Side-chain changes in a minibinder against a DUF985 domain-containing protein

The target was a DUF985 domain-containing protein from Gammaproteobacteria.

Target sequence: MTDPLPPTPACSARQLLTALNLEPHTEGGYYRRTFQTDQRPMLASAGGQRYLMTSIYYLLTGDSPIGHFHLNQSDILHYFHLGDALEYCLVYPDGRLETRVMGSDVLAGQCLQLHVPGGVWKASRLLPGAAGYGLISEAVCPGFDYADMQLGCKRQLSERFPRHAKLFERLCQS

Starting binder sequence: GKMRLYKVIIYVLDFETDTAKRVVFEAEIDEDEVDELIGENGFYIYYDEERDILYYIFFRLLEEVN

The predicted pose of the binder on its target:
């Protein structure tokens, strides 16, 4: 029995970067904001005004395969679109680790949608496959602002969550 | 339990060599064993601490085997 050839990806990472006009993200990967609730009242918060909701495309690639650990105050829904599967690591305030894999093989247990609550440390990593990238969208409520986000420091996170020190070594930017 | 035909997808993350690979094959496996491995998560995670290798293993049911 011969294995079938893998299907040709619909497009390359380079084509997606150009077509969707994506730019590098501070945490890794590539993104572009596609939506904000301009026609609705802003939400007041301690850090200033926020849109009720914002949304982005987010892309991991071979040259930028890690969305490094960060924490956001907002809830984020992630929606898988196409490409290779993405590993998601979630470290909760009590130290519990949850691992999820976003991808198209729903019948094998990959998920198309993932909720990450505010206050949860999150990192993502591109898994190997035929495409060499993975594309998602993130919807953020209250809308994203850098003032609500912290990049993870491996030393500080390892001191707080010592059992996950190897994870932070691998997936923190600094 | 019943033997079933599964498509098995394994991601192998080797942190010593900083490499990763994806292995796909079909195998006849006892469905109770698969259910036990995947639990509530829907897939199996195994970390080989000695070699610093992380495995993600997915099972997709293809059909029942006689």
């Amino acid at each position: 029995m011969t294995d079938p050839l893998p299907p040709t990806p619909a497009c390359s990472a380079r084509q997606l970067l150009t077509a969707l006009n994506l730019e590098p993200h501070t945490e890794g990967g590539y993104y572009r904001r596609t939506f904000q609730t301009d026609q609705r009242p802003m939400l007041a918060s301690a850090g200033g005004q926020r849109y009720l909701m914002t949304s982005i495309y987010y892309l991991l690639t071979g040259d930028s395969p890690i969305g490094h650990f960060h924490l956001n105050q907002s809830d984020i829904l992630h929606y898988f679109h196409l490409g290779d599967a993405l590993e998601y690591c979630l470290v909760y305030p009590d130290g519990r680790l949850e691992t999820r894999v976003m991808g198209s093989d729903v019948l094998a247990g990959q998920c198309l949608q993932l909720h990450v609550p505010g206050g949860v440390w999150k990192a993502s990593r591109l898994l190997p496959g035929a495409a060499g990238y993975g594309l998602i969208s993130e919807a953020v409520c209250p809308g994203f602002d850098y003032a609500d986000m912290q990049l993870g420091c491996k030393r500080q996170l390892s001191e707080r969550f010592p059992r996950h020190a190897k994870l932070f070594e691998r997936l923190c930017q600094s | 339990g019943k033997m079933r035909l599964y498509k098995v997808i394994i991601y192998v993350l080797d942190f010593e060599t900083d490499t990763a690979k994806r292995v796909v094959f079909e195998a006849e496996i006892d469905e109770d064993e698969v259910d036990e491995l995947i639990g509530e998560n829907g897939f199996y995670i195994y970390y080989d601490e000695e070699r610093d290798i992380l495995y993600y293993i997915f099972f997709r049911l293809l059909e029942e085997v006689n």

All structures here were computed rather than measured, so every effect on binding is a prediction too.

1. The first variant gave the binder arginine in place of Lys7 (strand 1) and tryptophan in place of Tyr47 (strand 3). Predicted binding was greatly reduced from the starting design, which remained the running best. Tyr47 had hydrogen-bonded to target Lys166 and Arg170, while Lys7 only grazed target Asp105. The variant could not be placed reliably on the target, perhaps because the larger ring fitted poorly.

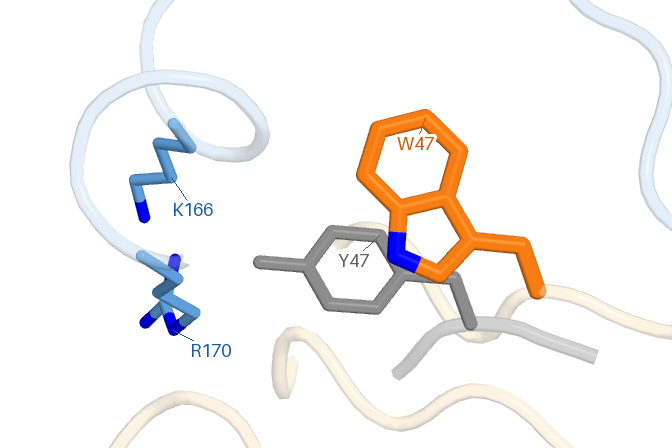
Tryptophan (orange) in place of binder Tyr47 (gray), with target Lys166 and Arg170 in blue. Throughout, dashed lines are the polar contacts of just the one model drawn; a bond that most other predictions lack is treated as absent in the text.

2. With phenylalanine in place of Leu13 (strand 1) and tyrosine in place of Arg60 (strand 4), computed binding went down sharply. Leu13 had rested against target Leu127, and Arg60 had formed a salt bridge with target Asp105 while lying along Leu107 and Ala108. No dependable binding position emerged. Tyrosine cannot supply that positive charge, although crowding at position 13 could also have contributed.

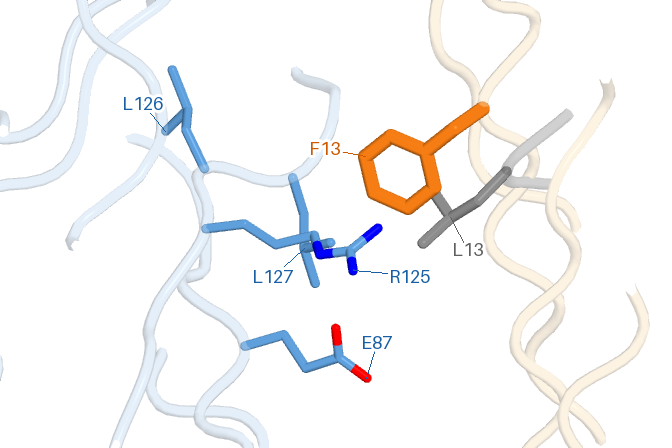
Phenylalanine in place of binder Leu13, near target Arg125 and Leu127.

3. Phenylalanine in place of Tyr47 and tryptophan in place of Tyr56 (strand 4) made the modelled interface deteriorate severely. Tyr56 had hydrogen-bonded to target Glu87 and packed against it and Thr99. Both changes kept an aromatic ring but removed a hydroxyl, so lost polar contacts or extra bulk may explain why the binder's placement became uncertain.

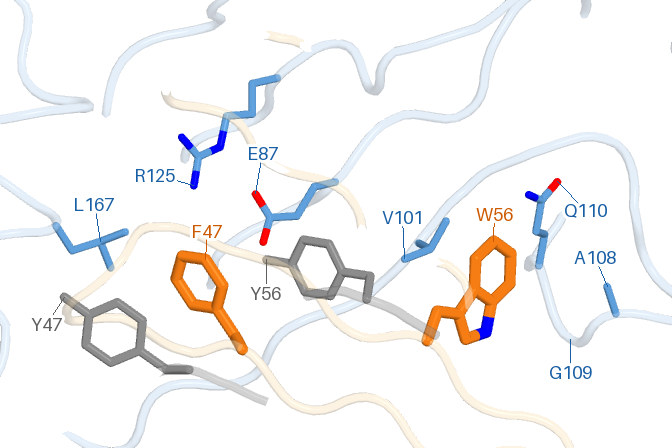
Tryptophan in place of binder Tyr56 and phenylalanine in place of Tyr47, with target residues including Glu87, Val101 and Leu167.

4. This variant had tryptophan in place of both Tyr11 (strand 1) and Tyr47, and predicted binding was heavily reduced. Tyr11 had lain against target Leu127 and Pro128, a nonpolar surface suited to an aromatic ring. The complex was too uncertain to show what either tryptophan did.

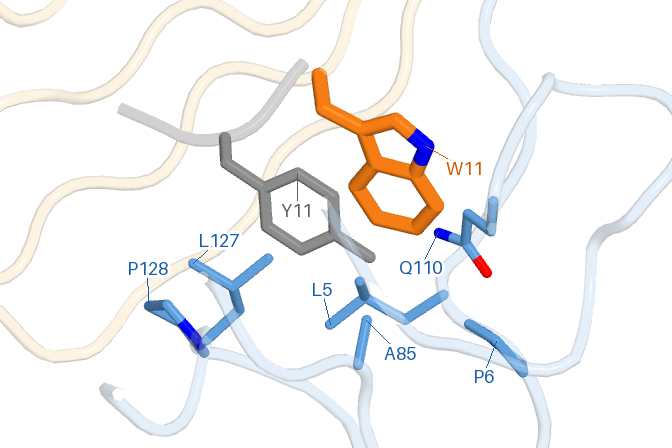
Tryptophan in place of binder Tyr11, near target Gln110, Leu127 and Pro128.

5. Methionine in place of Lys21 (strand 2) came with leucine in place of Phe59 (strand 4), and computed binding went down. Lys21 had only brushed target Pro128, as Phe59 had target Leu107 and Ala108. Neither replacement held a contact, and the binder sat differently on the target, suggesting an indirect effect through its sheet.

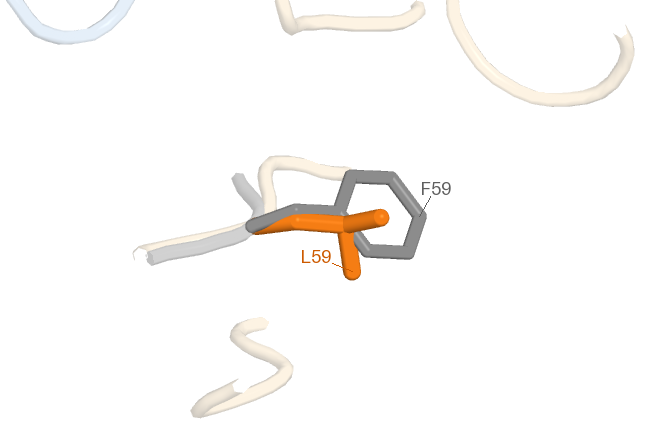
Leucine in place of binder Phe59, with the old binder laid onto the new pose.

6. With tyrosine in place of Phe15 (a loop) and arginine in place of Asp52 (strand 4), the modelled interface deteriorated badly. Both original residues had engaged target Arg170, Phe15 by packing and Asp52 through a salt bridge. No convincing arrangement was found. Repulsion between the arginines is a plausible cause, but the charge reversal was never tested alone.

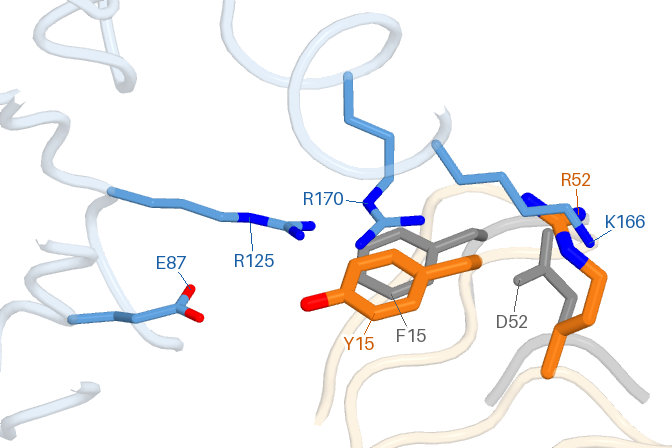
Tyrosine in place of binder Phe15 and arginine in place of Asp52, near target Arg125, Lys166 and Arg170.

7. Isoleucine in place of Lys21 and methionine in place of Phe58 (strand 4) sent computed binding far down. The Phe58 ring had covered target Val101, Ala108, Gly109 and Gln110. A flexible methionine may cover that patch less well, though the variant gave no trustworthy geometry to check.

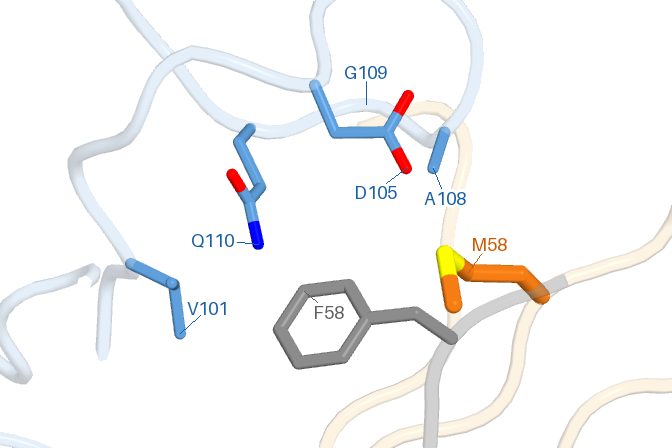
Methionine in place of binder Phe58, near target Val101, Ala108, Gly109 and Gln110.

8. Phenylalanine in place of Tyr47 was paired with leucine in place of Phe58, and predicted binding was greatly reduced. The pair removed the hydroxyl facing target Lys166 and Arg170 and the ring over the target's Val101 patch. Weakening both sites may be why the binder found no well-defined position.

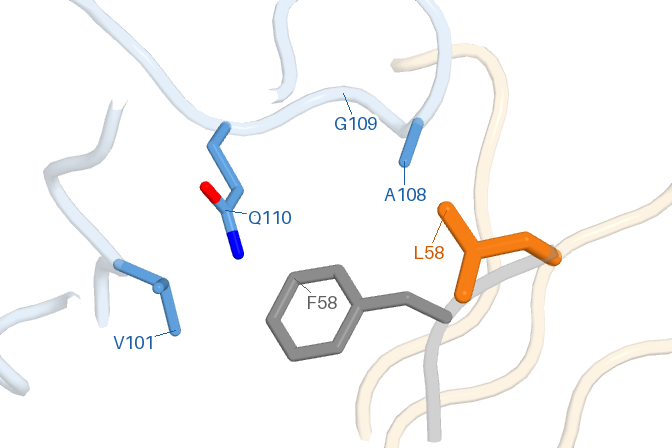
Leucine in place of binder Phe58, beside target Val101, Ala108, Gly109 and Gln110.

9. With serine in place of Ala20 (strand 2) and leucine in place of Glu33 (helix 1), the modelled interface improved, and this variant became the running best. Ser20 sat against target Pro128 as alanine had, while position 33 made no lasting target contact in either form. The contacts did not explain the gain.

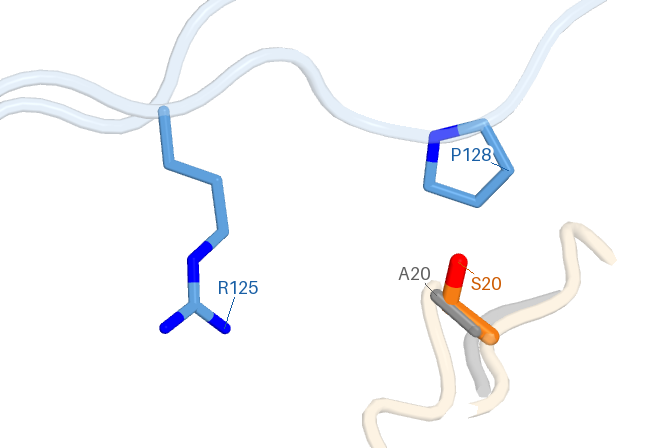
Serine in place of binder Ala20, near target Arg125 and Pro128.

10. On that new background, methionine in place of Leu13 and isoleucine in place of Lys21 drove computed binding steeply down. Leu13 had packed against target Leu127, and Lys21 had skimmed target Pro128. The variant's docking was unreliable, so a poorer fit of methionine could not be separated from an effect of isoleucine on the sheet.

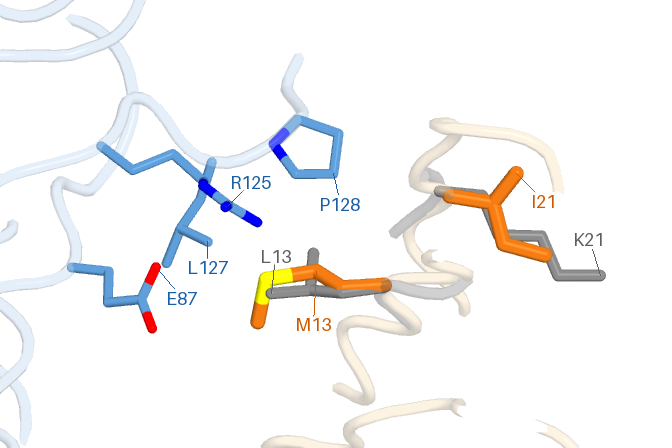
Methionine in place of binder Leu13 and isoleucine in place of Lys21, laid onto the earlier design's pose near target Leu127 and Pro128.

11. Leucine in place of Phe15 and serine in place of Arg22 (strand 2) reduced predicted binding. In the running best, Phe15 reached target Arg125 and Arg170, whereas leucine kept only Arg170. Serine hardly reached target Pro128, where Arg22 had packed. Both smaller side chains probably buried less of the target.

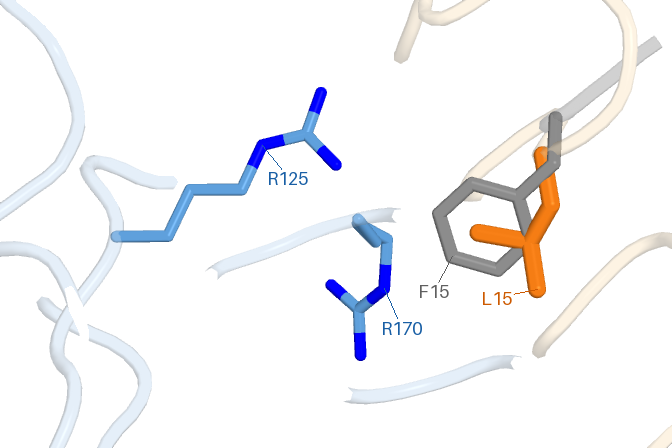
Leucine in place of binder Phe15, with target Arg125 and Arg170.

12. Next came arginine in place of Leu13 and proline in place of Lys21. The modelled interface deteriorated drastically, leaving no clear binding mode. Arginine put a charge where leucine had met the hydrophobic target Leu127, and proline, which lacks a backbone amide hydrogen, may have distorted strand 2 near target Pro128.

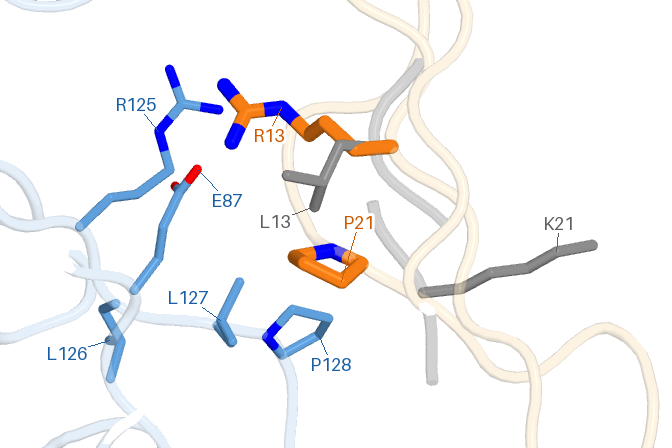
Arginine in place of binder Leu13 and proline in place of Lys21, laid onto the earlier design's pose near target Arg125, Leu127 and Pro128.

13. With histidine in place of Ile9 (strand 1) and glutamate in place of Tyr47, computed binding went down. Tyr47's hydrogen bond to target Lys166 gave way to a Glu47 salt bridge with target Arg170, and binder Asp52 gained one with Lys166. His9 lost isoleucine's faint contacts with target Asp105 and Ala108. The charge pairs looked favorable, so the cost may have come from putting a polar ring at position 9.

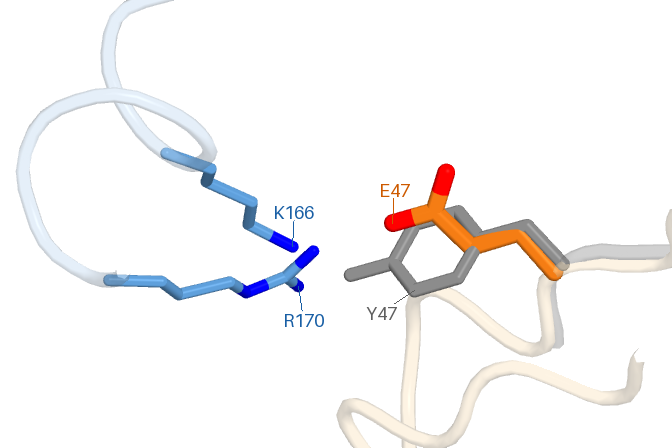
Glutamate in place of binder Tyr47, with target Lys166 and Arg170.

14. Glutamine in place of Phe15 and leucine in place of Phe58 left predicted binding reduced. Gln15 kept target Arg170 but lost Arg125, while Leu58 kept target Ala108 and Gln110 but lost Val101 and Gly109. At both sites, a broad, flat ring appeared to span more of the surface.

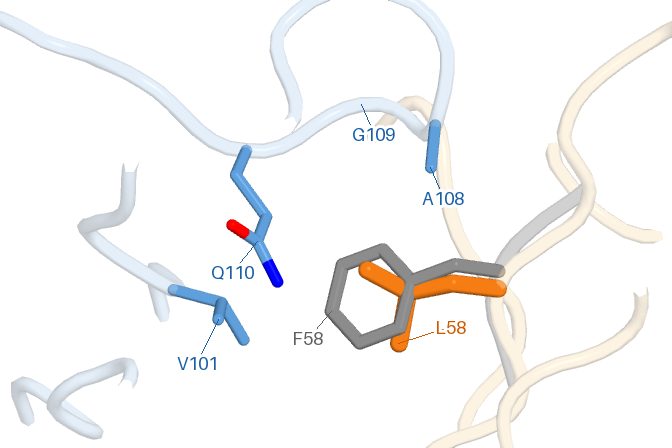
Leucine in place of binder Phe58, near target Val101, Ala108, Gly109 and Gln110.

15. Arginine in place of Asn41 (a loop) was combined with glutamate in place of Tyr47. Computed binding went up, and both changes entered the running best. Arg41 lightly touched target Thr99 and Gly109, where asparagine had held no contact. Glu47 traded the hydrogen bond to target Lys166 for glancing contacts with Lys166 and Arg170, whose positive charges plausibly suit an acid. Since variant 13 also carried Glu47, the accompanying change evidently mattered.

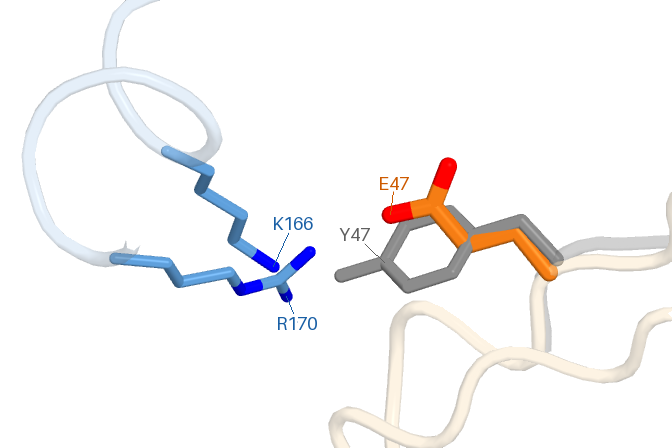
Glutamate in place of binder Tyr47, beside target Lys166 and Arg170.

16. With alanine in place of Lys7 and lysine in place of Arg22, predicted binding was improved, and both changes were carried forward. Lys22 preserved the packing against target Pro128, presumably through its long aliphatic stem. Position 7 had no persistent target contact before or after, so the reason for the gain was unclear.

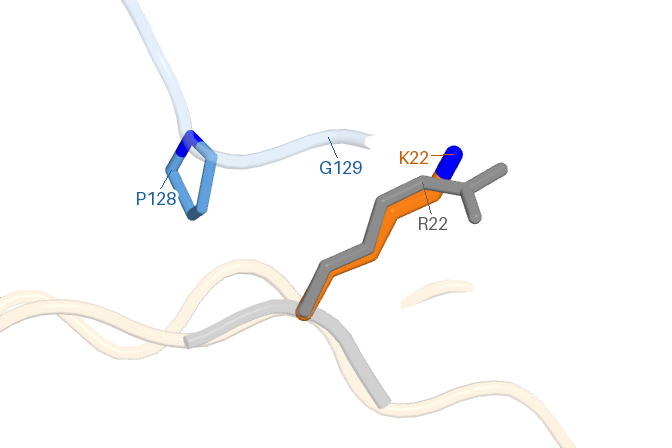
Lysine in place of binder Arg22, near target Pro128 and Gly129.

17. Valine in place of Ile10 (strand 1) and tyrosine in place of Glu28 (strand 2) left predicted binding essentially unchanged. Neither position engaged the target consistently with either side chain, and the running best was kept.

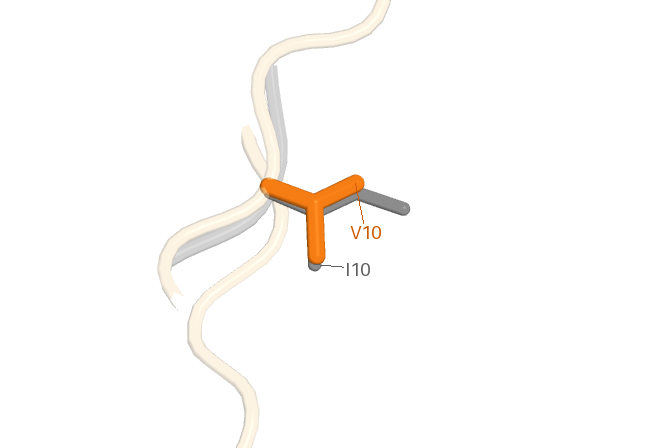
Valine in place of binder Ile10, with no target residue close enough to draw.

18. Valine in place of Ile10 returned with methionine in place of Glu16 (a loop), and computed binding stayed about level. Old and new residues alike lacked stable target contacts, and neither change was adopted.

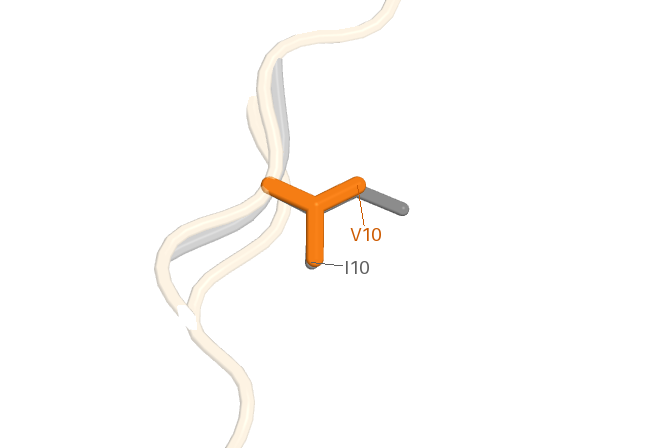
Valine in place of binder Ile10, shown without any nearby target residue.

19. With serine in place of Gly1, at the binder's amino terminus, and tyrosine in place of Glu28, the modelled interface was much the same. Both positions stayed outside the contact surface, and the running best stood.

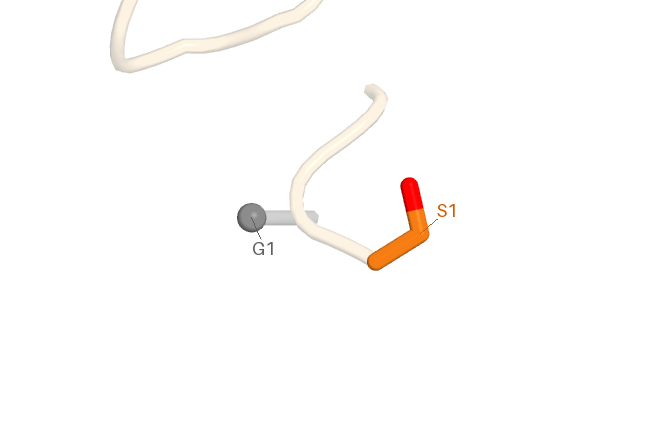
Serine in place of binder Gly1, with no target residue near enough to show.

The best design overall was variant 16, whose predicted binding was greatly improved over the start, with a confidently modelled interface. It carried Ala7, Ser20, Lys22, Leu33, Arg41 and Glu47. These arrived in pairs, so none can take the credit alone.

Final binder sequence: GKMRLYAVIIYVLDFETDTSKKVVFEAEIDEDLVDELIGERGFYIYEDEERDILYYIFFRLLEEVN

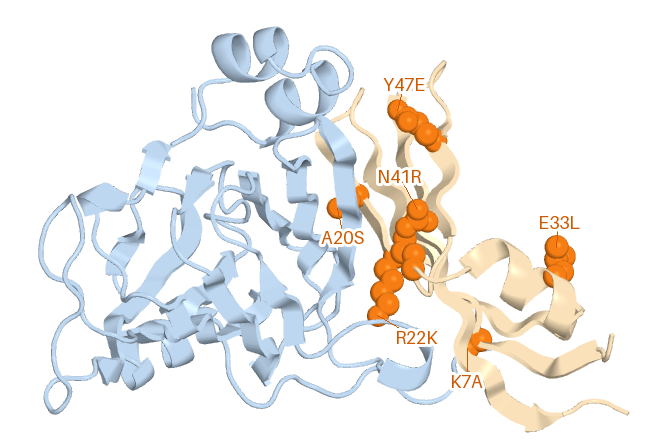
The final complex, with the target pale blue, the binder pale orange and side chains that differ from the start as orange spheres.

For this target, the predictions favor a sheet presenting aromatic and aliphatic side chains to two patches. At target Leu127 and Pro128, they favor binder Tyr11, which also hydrogen-bonded to target Gln110 in the final model, along with Leu13, a small residue at 20 and a long one at 22. Across target Thr99 to Val101 and Ala108 to Gln110, they favor binder Phe43, Ile45, Tyr56 and Phe58, although positions 43 and 45 were never varied.

Around that packing, the favored polar contacts are binder Tyr56 hydrogen-bonded to target Glu87, binder Arg60 paired with target Asp105, and binder Asp52 paired with target Arg170, which also meets the binder's Phe15 ring. Binder position 47, near target Lys166 and Arg170, can hold tyrosine or, in the right company, glutamate.

With the caveat that every change had a partner, the predictions argue against removing the rings at binder positions 15 and 58, losing the charges at 52 and 60, putting tryptophan at 11, 47 or 56, or putting phenylalanine at 47. Every variant that replaced Leu13 or Lys21 also lost predicted binding, and extra salt bridges did not guarantee a gain.